# A nanobody against a Nocardioides blue light sensor protein

The target is a blue light sensor protein from Nocardioides, possibly a single domain of it.

Target sequence: MISLTYVSTADPSLTSEHLLELLRSWRPVNASHDLTGMLLYSEGNVIQTLEGPEDSVDTMYDTIAADGRHHGVIVLHREEVAERAFPDWSMGFGRYDQAAGIDVDGVNGFLRESTEDPQSGSALRLLEIFRSTMR

The site combines strand residues (V7 to T9, N45 to I47, I74 to R78) with a helical face (S122, R125, L126, I129, F130, T133) and the loop residues E43, M134 and R135. The binder is a nanobody, numbered sequentially along its chain rather than by an antibody scheme.

Starting nanobody: DVQLVESGGGLVQAGGSLGLSCAASGTDARFNIWGWYRQAPGKQREMVATSFTEQFLFYADSAKGRFTISRDNAKNTVYLQMNSLKPEDTAVYYCNYYLIDRRSRLYEYWGQGTQVTVSS

Predicted starting complex, target first:
Amino acid sequence: MISLTYVSTADPSLTSEHLLELLRSWRPVNASHDLTGMLLYSEGNVIQTLEGPEDSVDTMYDTIAADGRHHGVIVLHREEVAERAFPDWSMGFGRYDQAAGIDVDGVNGFLRESTEDPQSGSALRLLEIFRSTMR
Amino acid sequence: DVQLVESGGGLVQAGGSLGLSCAASGTDARFNIWGWYRQAPGKQREMVATSFTEQFLFYADSAKGRFTISRDNAKNTVYLQMNSLKPEDTAVYYCNYYLIDRRSRLYEYWGQGTQVTVSS
């Protein structure tokens, strides 16, 4: 099973509101490919971790890297893992985005949290660093 | 073990400039993230700038347009160029370094801090 973390910069057309609309279609697709993880968005900055079977992760990443609604896609970490860090696939939004604080299925509160776990796996630690920079 | 060596602090007049640097030694990094933080007396430590990559850079609102983070991967060094300094920028500035080693383990290191004092 693979864990892959990347960062990117959203084009102006890819807003938090647009991502919230896409959430409804992306969650079932990710679930059907046995993908878990999270996508975090704050003021045009994107980080995402995907977990799952190697073919599912790599195929989804190729689709993401080819998506014209963002640019500057850089893989920070790709690792074979024994266990998932995330129970499903969800999105989190920064405090200055219009989607912030919306309580719907598939939206997480990760960017509003302040707790760090130094024993976290590498993917979660990268997401925690992103959170600390988005304060 | 990684050691961070900070330099470049000091006393400067308001409107002036300073450049900070921080070099990491003893590293065998597959990937690294650099940051600059600061702490003024009686305040909590705050992020000033972070370099996830050479191109994926973040700044606190107080630093945008005045401060520039950059890095030299060959020298394992991060820089913070601070321009148009204000008395409110007076603080101890800390270099922050995250390392992912070849076994995919993440380590965090902090410098000892360097004092920046901006006089009015």

All structures and binding outcomes here come from computational prediction, and none is measured. Each mutant is built on the current lead, the best design up to that point, and compared with it.

## CDR2 and the end of the target helix

The predicted affinity conferred by F56→M and F58→Q together far exceeds that of the starting nanobody. Binder F56 lies against target V7 and S8, and methionine keeps both while also reaching N45 and M134. Binder F58 covers target N45, F130, T133 and M134, of which glutamine retains only M134. Elsewhere, binder F52 picks up target V7, and the backbone of binder L106 forms a hydrogen bond with target R125.

Replacing two rigid rings with flexible chains may let CDR2 settle more comfortably, though this mutant cannot apportion the credit. Both substitutions carry forward into the current lead.

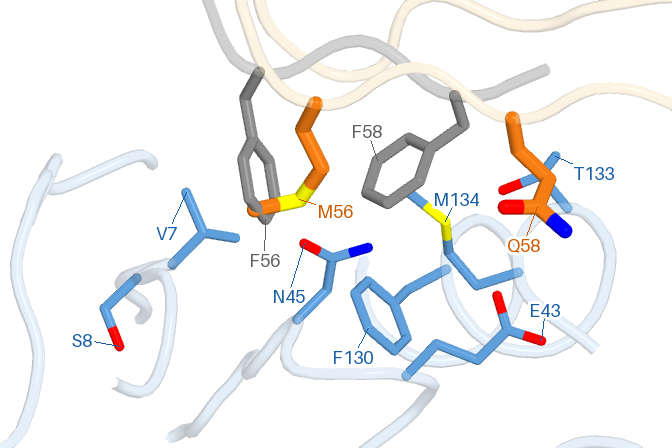
F56→M and F58→Q near target V7, S8, N45, F130, T133 and M134, with old side chains in gray, new ones in orange and target residues in blue. Here and below, any dashes link polar atoms that lie close in one sampled model; the discussion ignores those that don't recur across predictions.

## The CDR loops around the site

After D28→N, predicted binding is essentially unchanged. Neither aspartate nor asparagine at this CDR1 position makes a lasting contact with the target, which probably explains why removing the charge matters so little. The lead keeps D28.

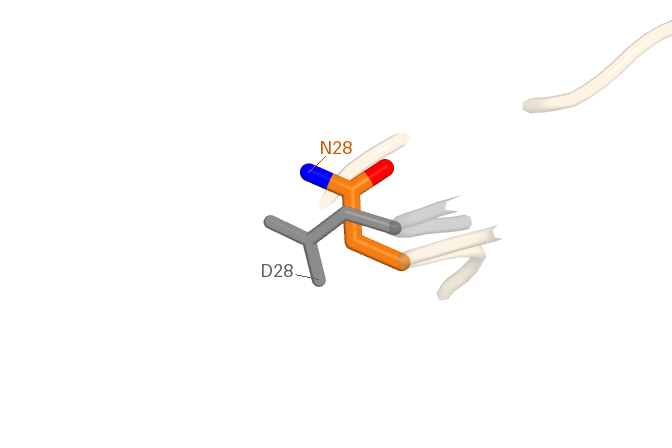
D28→N, with no target residue near enough to be drawn.

When introduced into CDR3, Y98→I impairs predicted binding. Isoleucine rests on target I129 just as tyrosine does, but other contacts rearrange. Binder Q58 leaves target M134, and binder L106 loses its backbone hydrogen bond to target R125 while gaining L126. Framework residues M47 and K64 pick up target T133 and a salt bridge with target E43, respectively. Touching I129 is apparently not enough, and Y98 stays.

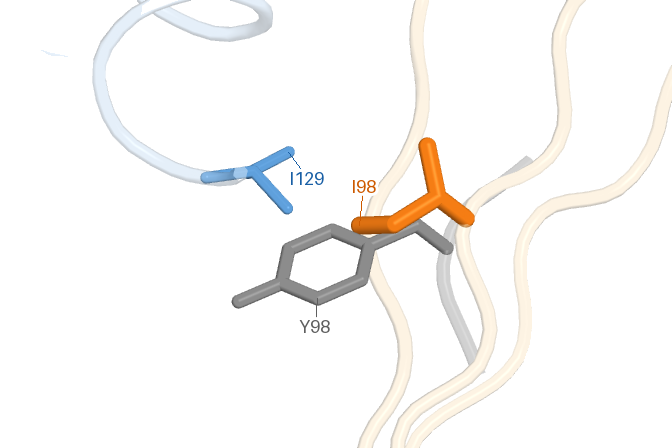
Y98→I beside target I129.

Against the target, the L57→I mutant is predicted to perform better than the current lead. Leucine at this CDR2 position has no stable target contact, and isoleucine only grazes target M134. In CDR3, binder L106 gains contact with target L126. So little direct contact hardly explains the gain, although a beta-branched residue might steady the backbone between M56 and Q58. I57 joins the lead.

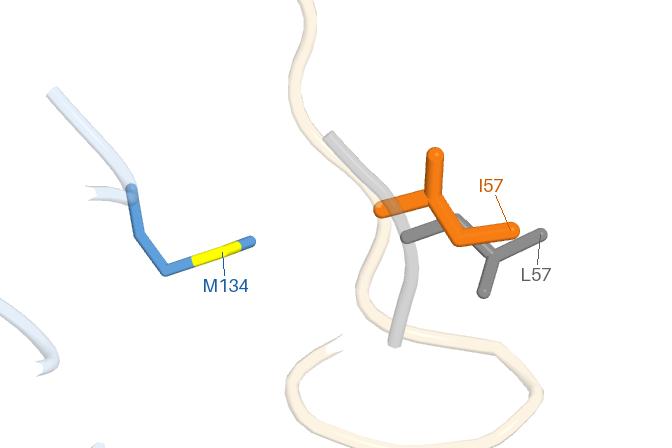
L57→I near target M134.

The I100→L mutant is predicted to bind about as tightly as the current lead. In CDR3, isoleucine sits against target L76 and L126, bridging strand and helix, whereas leucine only brushes L76 and S122. Binder I33 and L106 gain contact with target I129, and binder T50 forms a hydrogen bond to the backbone of target T133. These gains may offset the looser fit. I100 is retained.

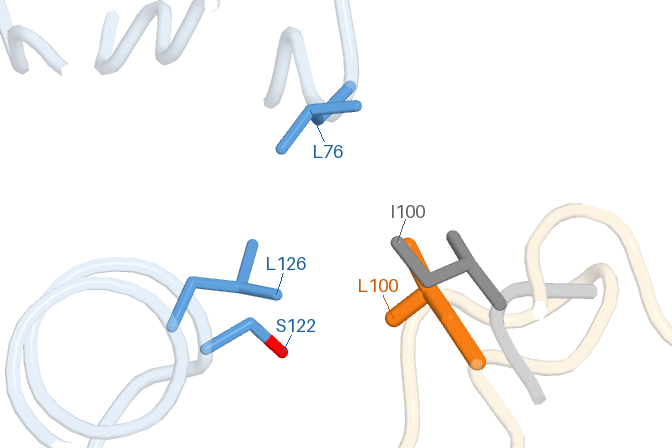
I100→L among target L76, S122 and L126.

The binder bearing Y98→L underperforms the current lead in the prediction. Leucine still meets target I129, but the nanobody shifts on the target. Binder R30 loses its hydrogen bond to the backbone of target L76, binder T50 leaves target T133, and binder F52 leaves target I47. Binder E108 gains a salt bridge with target R125 and binder L106 reaches G121, while binder K64 comes close to the like charge of target R135. Tyrosine may help set the binding orientation, and it stays.

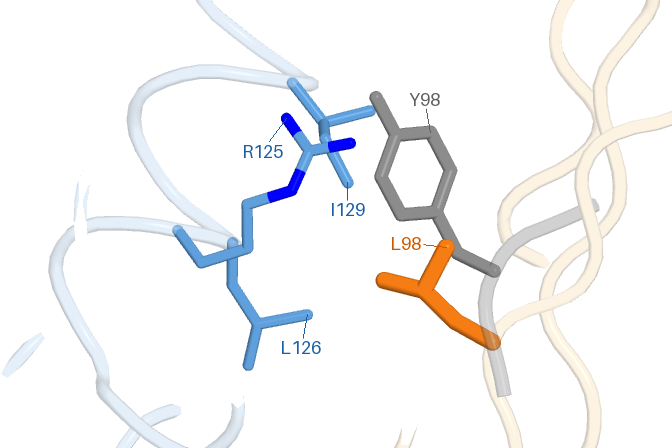
Y98→L beside target R125, L126 and I129.

## Position 56 and the target strands

The modelled affinity conferred by M56→F falls far below that of the current lead. Methionine contacts target V7, S8 and N45, while the restored phenylalanine keeps N45 but trades V7 and S8 for F130 and M134. Binder F52 loses target I47 and M134, and binder I100 loses target L126. The ring may be intruding on space that F52 needs. This reversal isolates position 56 and shows that methionine matters alongside I57 and Q58, so M56 remains.

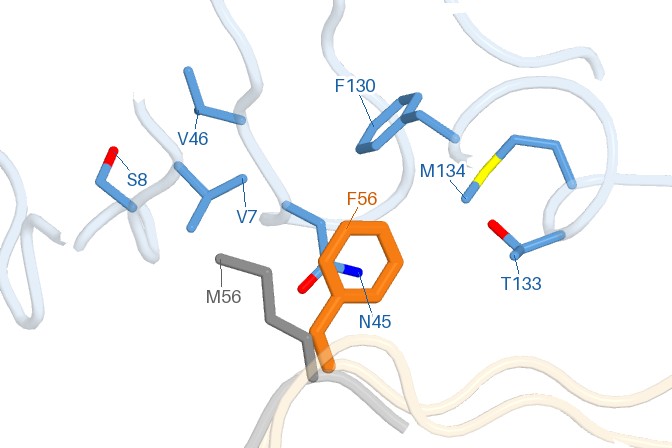
M56→F among target V7, S8, N45, F130 and M134.

Predicted binding after M56→Y is also greatly reduced. Tyrosine abandons target V7 and S8, lies against N45 and F130, and forms hydrogen bonds with T133, including its backbone. Binder R30 and I33 gain target L76 and I129, respectively, but binder F52 and Q58 both lose target M134. Both aromatic substitutions thus turn toward the helix at a neighbor's expense, suggesting that a slender, flexible chain fits better here. The lead keeps M56.

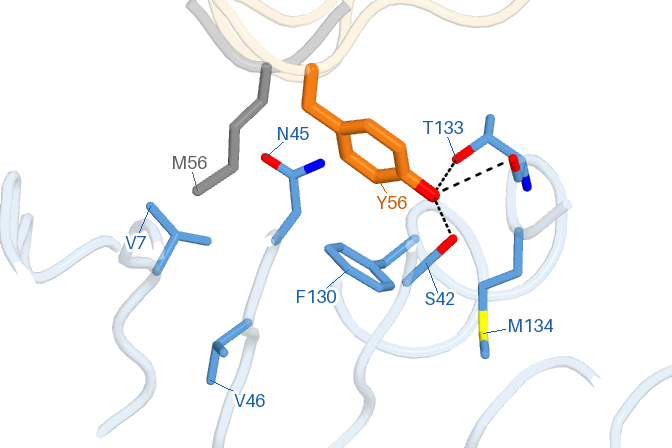
M56→Y among target V7, N45, F130, T133 and M134.

## The helical face around I129 and T133

Introducing Y98→F severely impairs predicted binding. Phenylalanine keeps target I129 and adds R125, yet binder F52 and Q58 lose target M134 and binder I100 loses target L126. Only the hydroxyl has been removed, so an aromatic ring alone appears insufficient. That hydroxyl shows no hydrogen bond to the target, and the contacts leave its role unexplained. Y98 is kept.

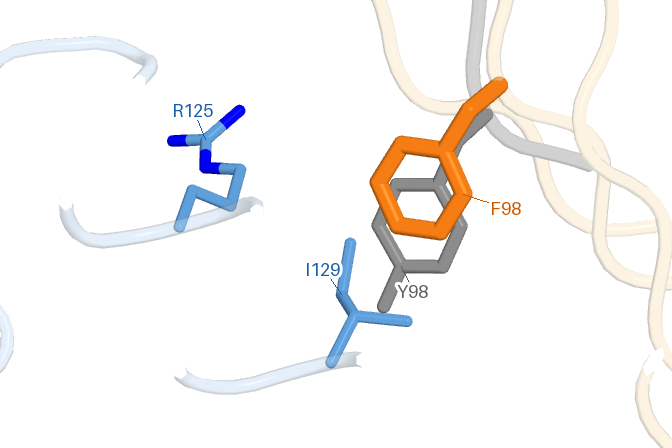
Y98→F beside target R125 and I129.

The T50→Q mutant is predicted to perform far worse than the current lead. Threonine at this CDR2 position lies against target T133, and glutamine keeps that contact and adds a hydrogen bond to it. However, binder F52 loses target M134. The longer side chain may crowd a close-fitting spot, costing more than the new bond returns. T50 stays.

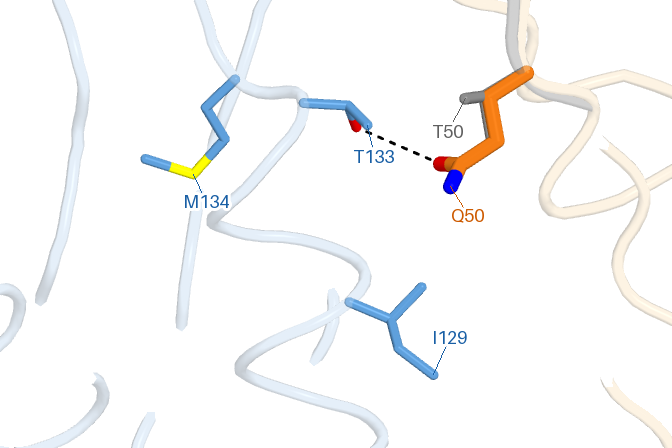
T50→Q near target I129, T133 and M134.

The Y98→R mutant is expected to bind far less tightly than the current lead. Arginine preserves the contact with target I129 and forms a hydrogen bond with S132. Binder T50 gains a hydrogen bond to the backbone of target T133, and binder L106 reaches target I129. Against this, binder F52 loses target I47 and M134, and L106 loses its backbone bond to target R125.

Every replacement for Y98 touches I129 but disrupts contacts elsewhere, suggesting that tyrosine supports the wider interface. It remains in the lead.

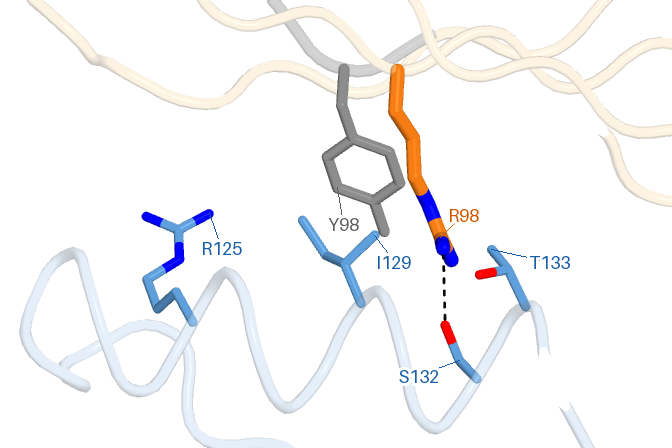
Y98→R beside target R125, I129, S132 and T133.

## The strand from L76 to R78

The binder bearing S104→Q outperforms the current lead in the prediction. Serine at this CDR3 position simply rests against target H77. Glutamine contacts both H77 and R78, with a hydrogen bond from its own backbone to H77 and another to the backbone of R78. Its extra reach and polar amide probably suit the backbone groups available along this strand. Q104 joins the lead.

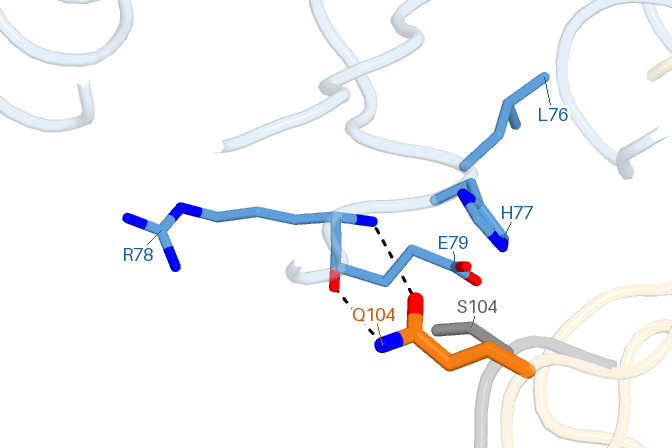
S104→Q along target L76, H77, R78 and E79.

The computed affinity conferred by R30→K roughly equals that of the current lead. Arginine in CDR1 donates a hydrogen bond to the backbone of target L76, while lysine only skims L76, H77 and R78. That bond seems dispensable, at least when a long, positively charged side chain remains. The lead keeps R30.

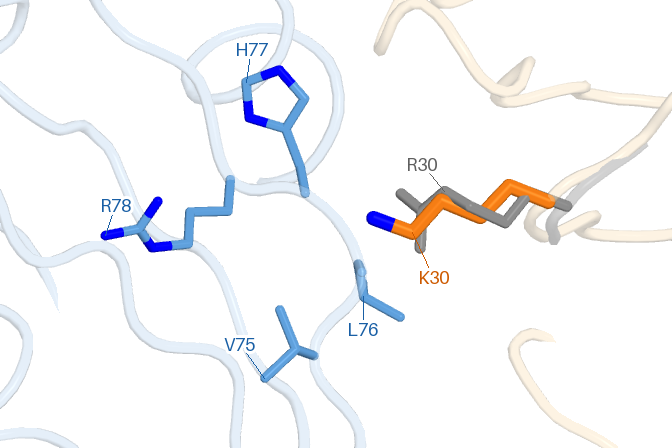
R30→K near target V75, L76, H77 and R78.

## The hydrophobic surface across strands and helix

With F52→Y and L106→E together, predicted binding is sharply reduced. Binder F52 in CDR2 contacts a broad nonpolar patch made of target V7, I47, L76, I129, F130 and M134. Tyrosine keeps only F130 and moves onto T133, with which it forms a hydrogen bond. In CDR3, L106 lies against target R125 and L126. Glutamate loses the backbone bond to R125 and only grazes S122, R125 and L126, forming no salt bridge.

Binder M56 trades target S8 for F130, binder I100 loses target L76, and framework D61 gains polar contacts with target R95 and Y96. Both substitutions bring polar groups to largely nonpolar contacts, so either could be responsible. Neither is kept.

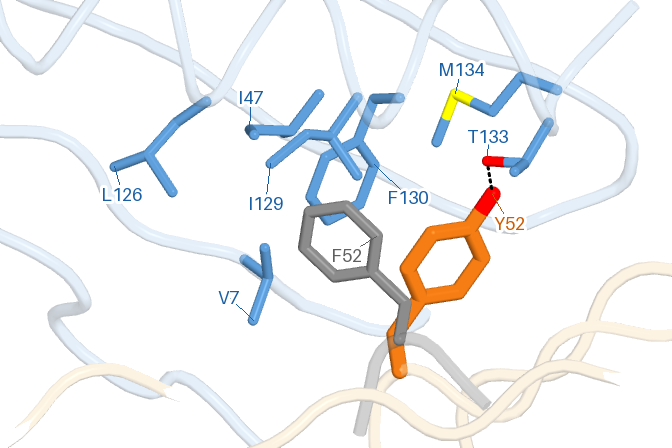
F52→Y among target V7, I47, I129, F130, T133 and M134.

Introduced together, I33→L and T50→A strongly impair predicted binding. Binder I33 in CDR1 touches target L126 and I129 only lightly, and leucine sits more firmly on I129. Alanine at position 50 still meets target T133, but binder F52 loses target I47. Both substitutions remove a beta-branched side chain, which might change the support around F52, though their effects cannot be separated. The lead keeps I33 and T50.

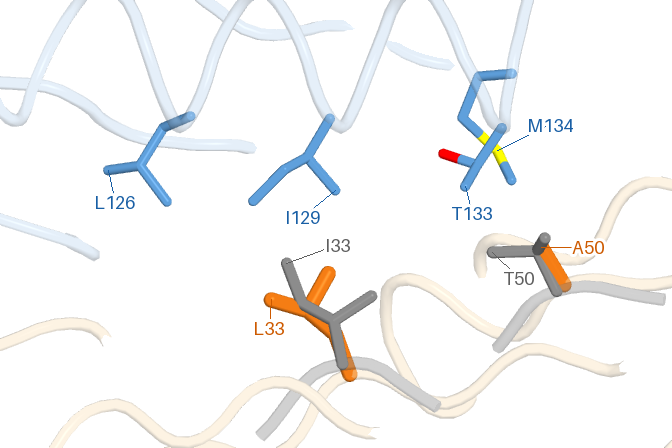
I33→L and T50→A near target L126, I129, T133 and M134.

## What the target wants from a binder

The best design overall carries F56→M, L57→I, F58→Q and S104→Q. It is predicted to bind far better than the starting nanobody, with a confidently modelled interface.

Final sequence: DVQLVESGGGLVQAGGSLGLSCAASGTDARFNIWGWYRQAPGKQREMVATSFTEQMIQYADSAKGRFTISRDNAKNTVYLQMNSLKPEDTAVYYCNYYLIDRRQRLYEYWGQGTQVTVSS

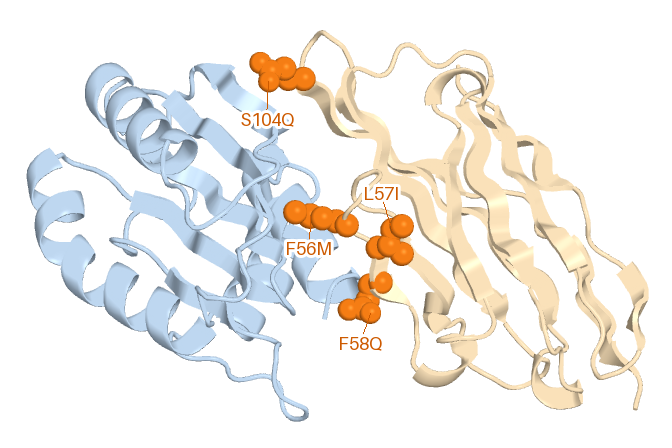
The final complex, with the target in pale blue, the binder in pale orange and side chains that differ from the start as orange spheres.

The predictions favor a hydrophobic center, with binder F52 spanning the target's strands and helix. It loses contact with target I47 or M134 in most of the weaker mutants. Around it, they favor flexible methionine at 56 against target V7, S8 and N45, compact threonine at 50 against T133, and tyrosine specifically at 98 against I129. Binder F31, I100 and L106 add nonpolar contacts with target L76, L126 and the stem of R125, and isoleucine is preferred to leucine at 57.

Polar side chains do well at the rim. In the final model, binder Q104 forms hydrogen bonds with target H77 and R78, and binder Q58 with target E43 and the backbone of M134, although Q58 is never tested alone. D28→N, R30→K and I100→L are tolerated.

The predictions argue against aromatic rings at 56, the tested replacements for Y98, glutamine at 50, and the pairs F52→Y with L106→E and I33→L with T50→A. In these models, a new hydrogen bond to the target helix does not make up for disturbing the hydrophobic fit around F52.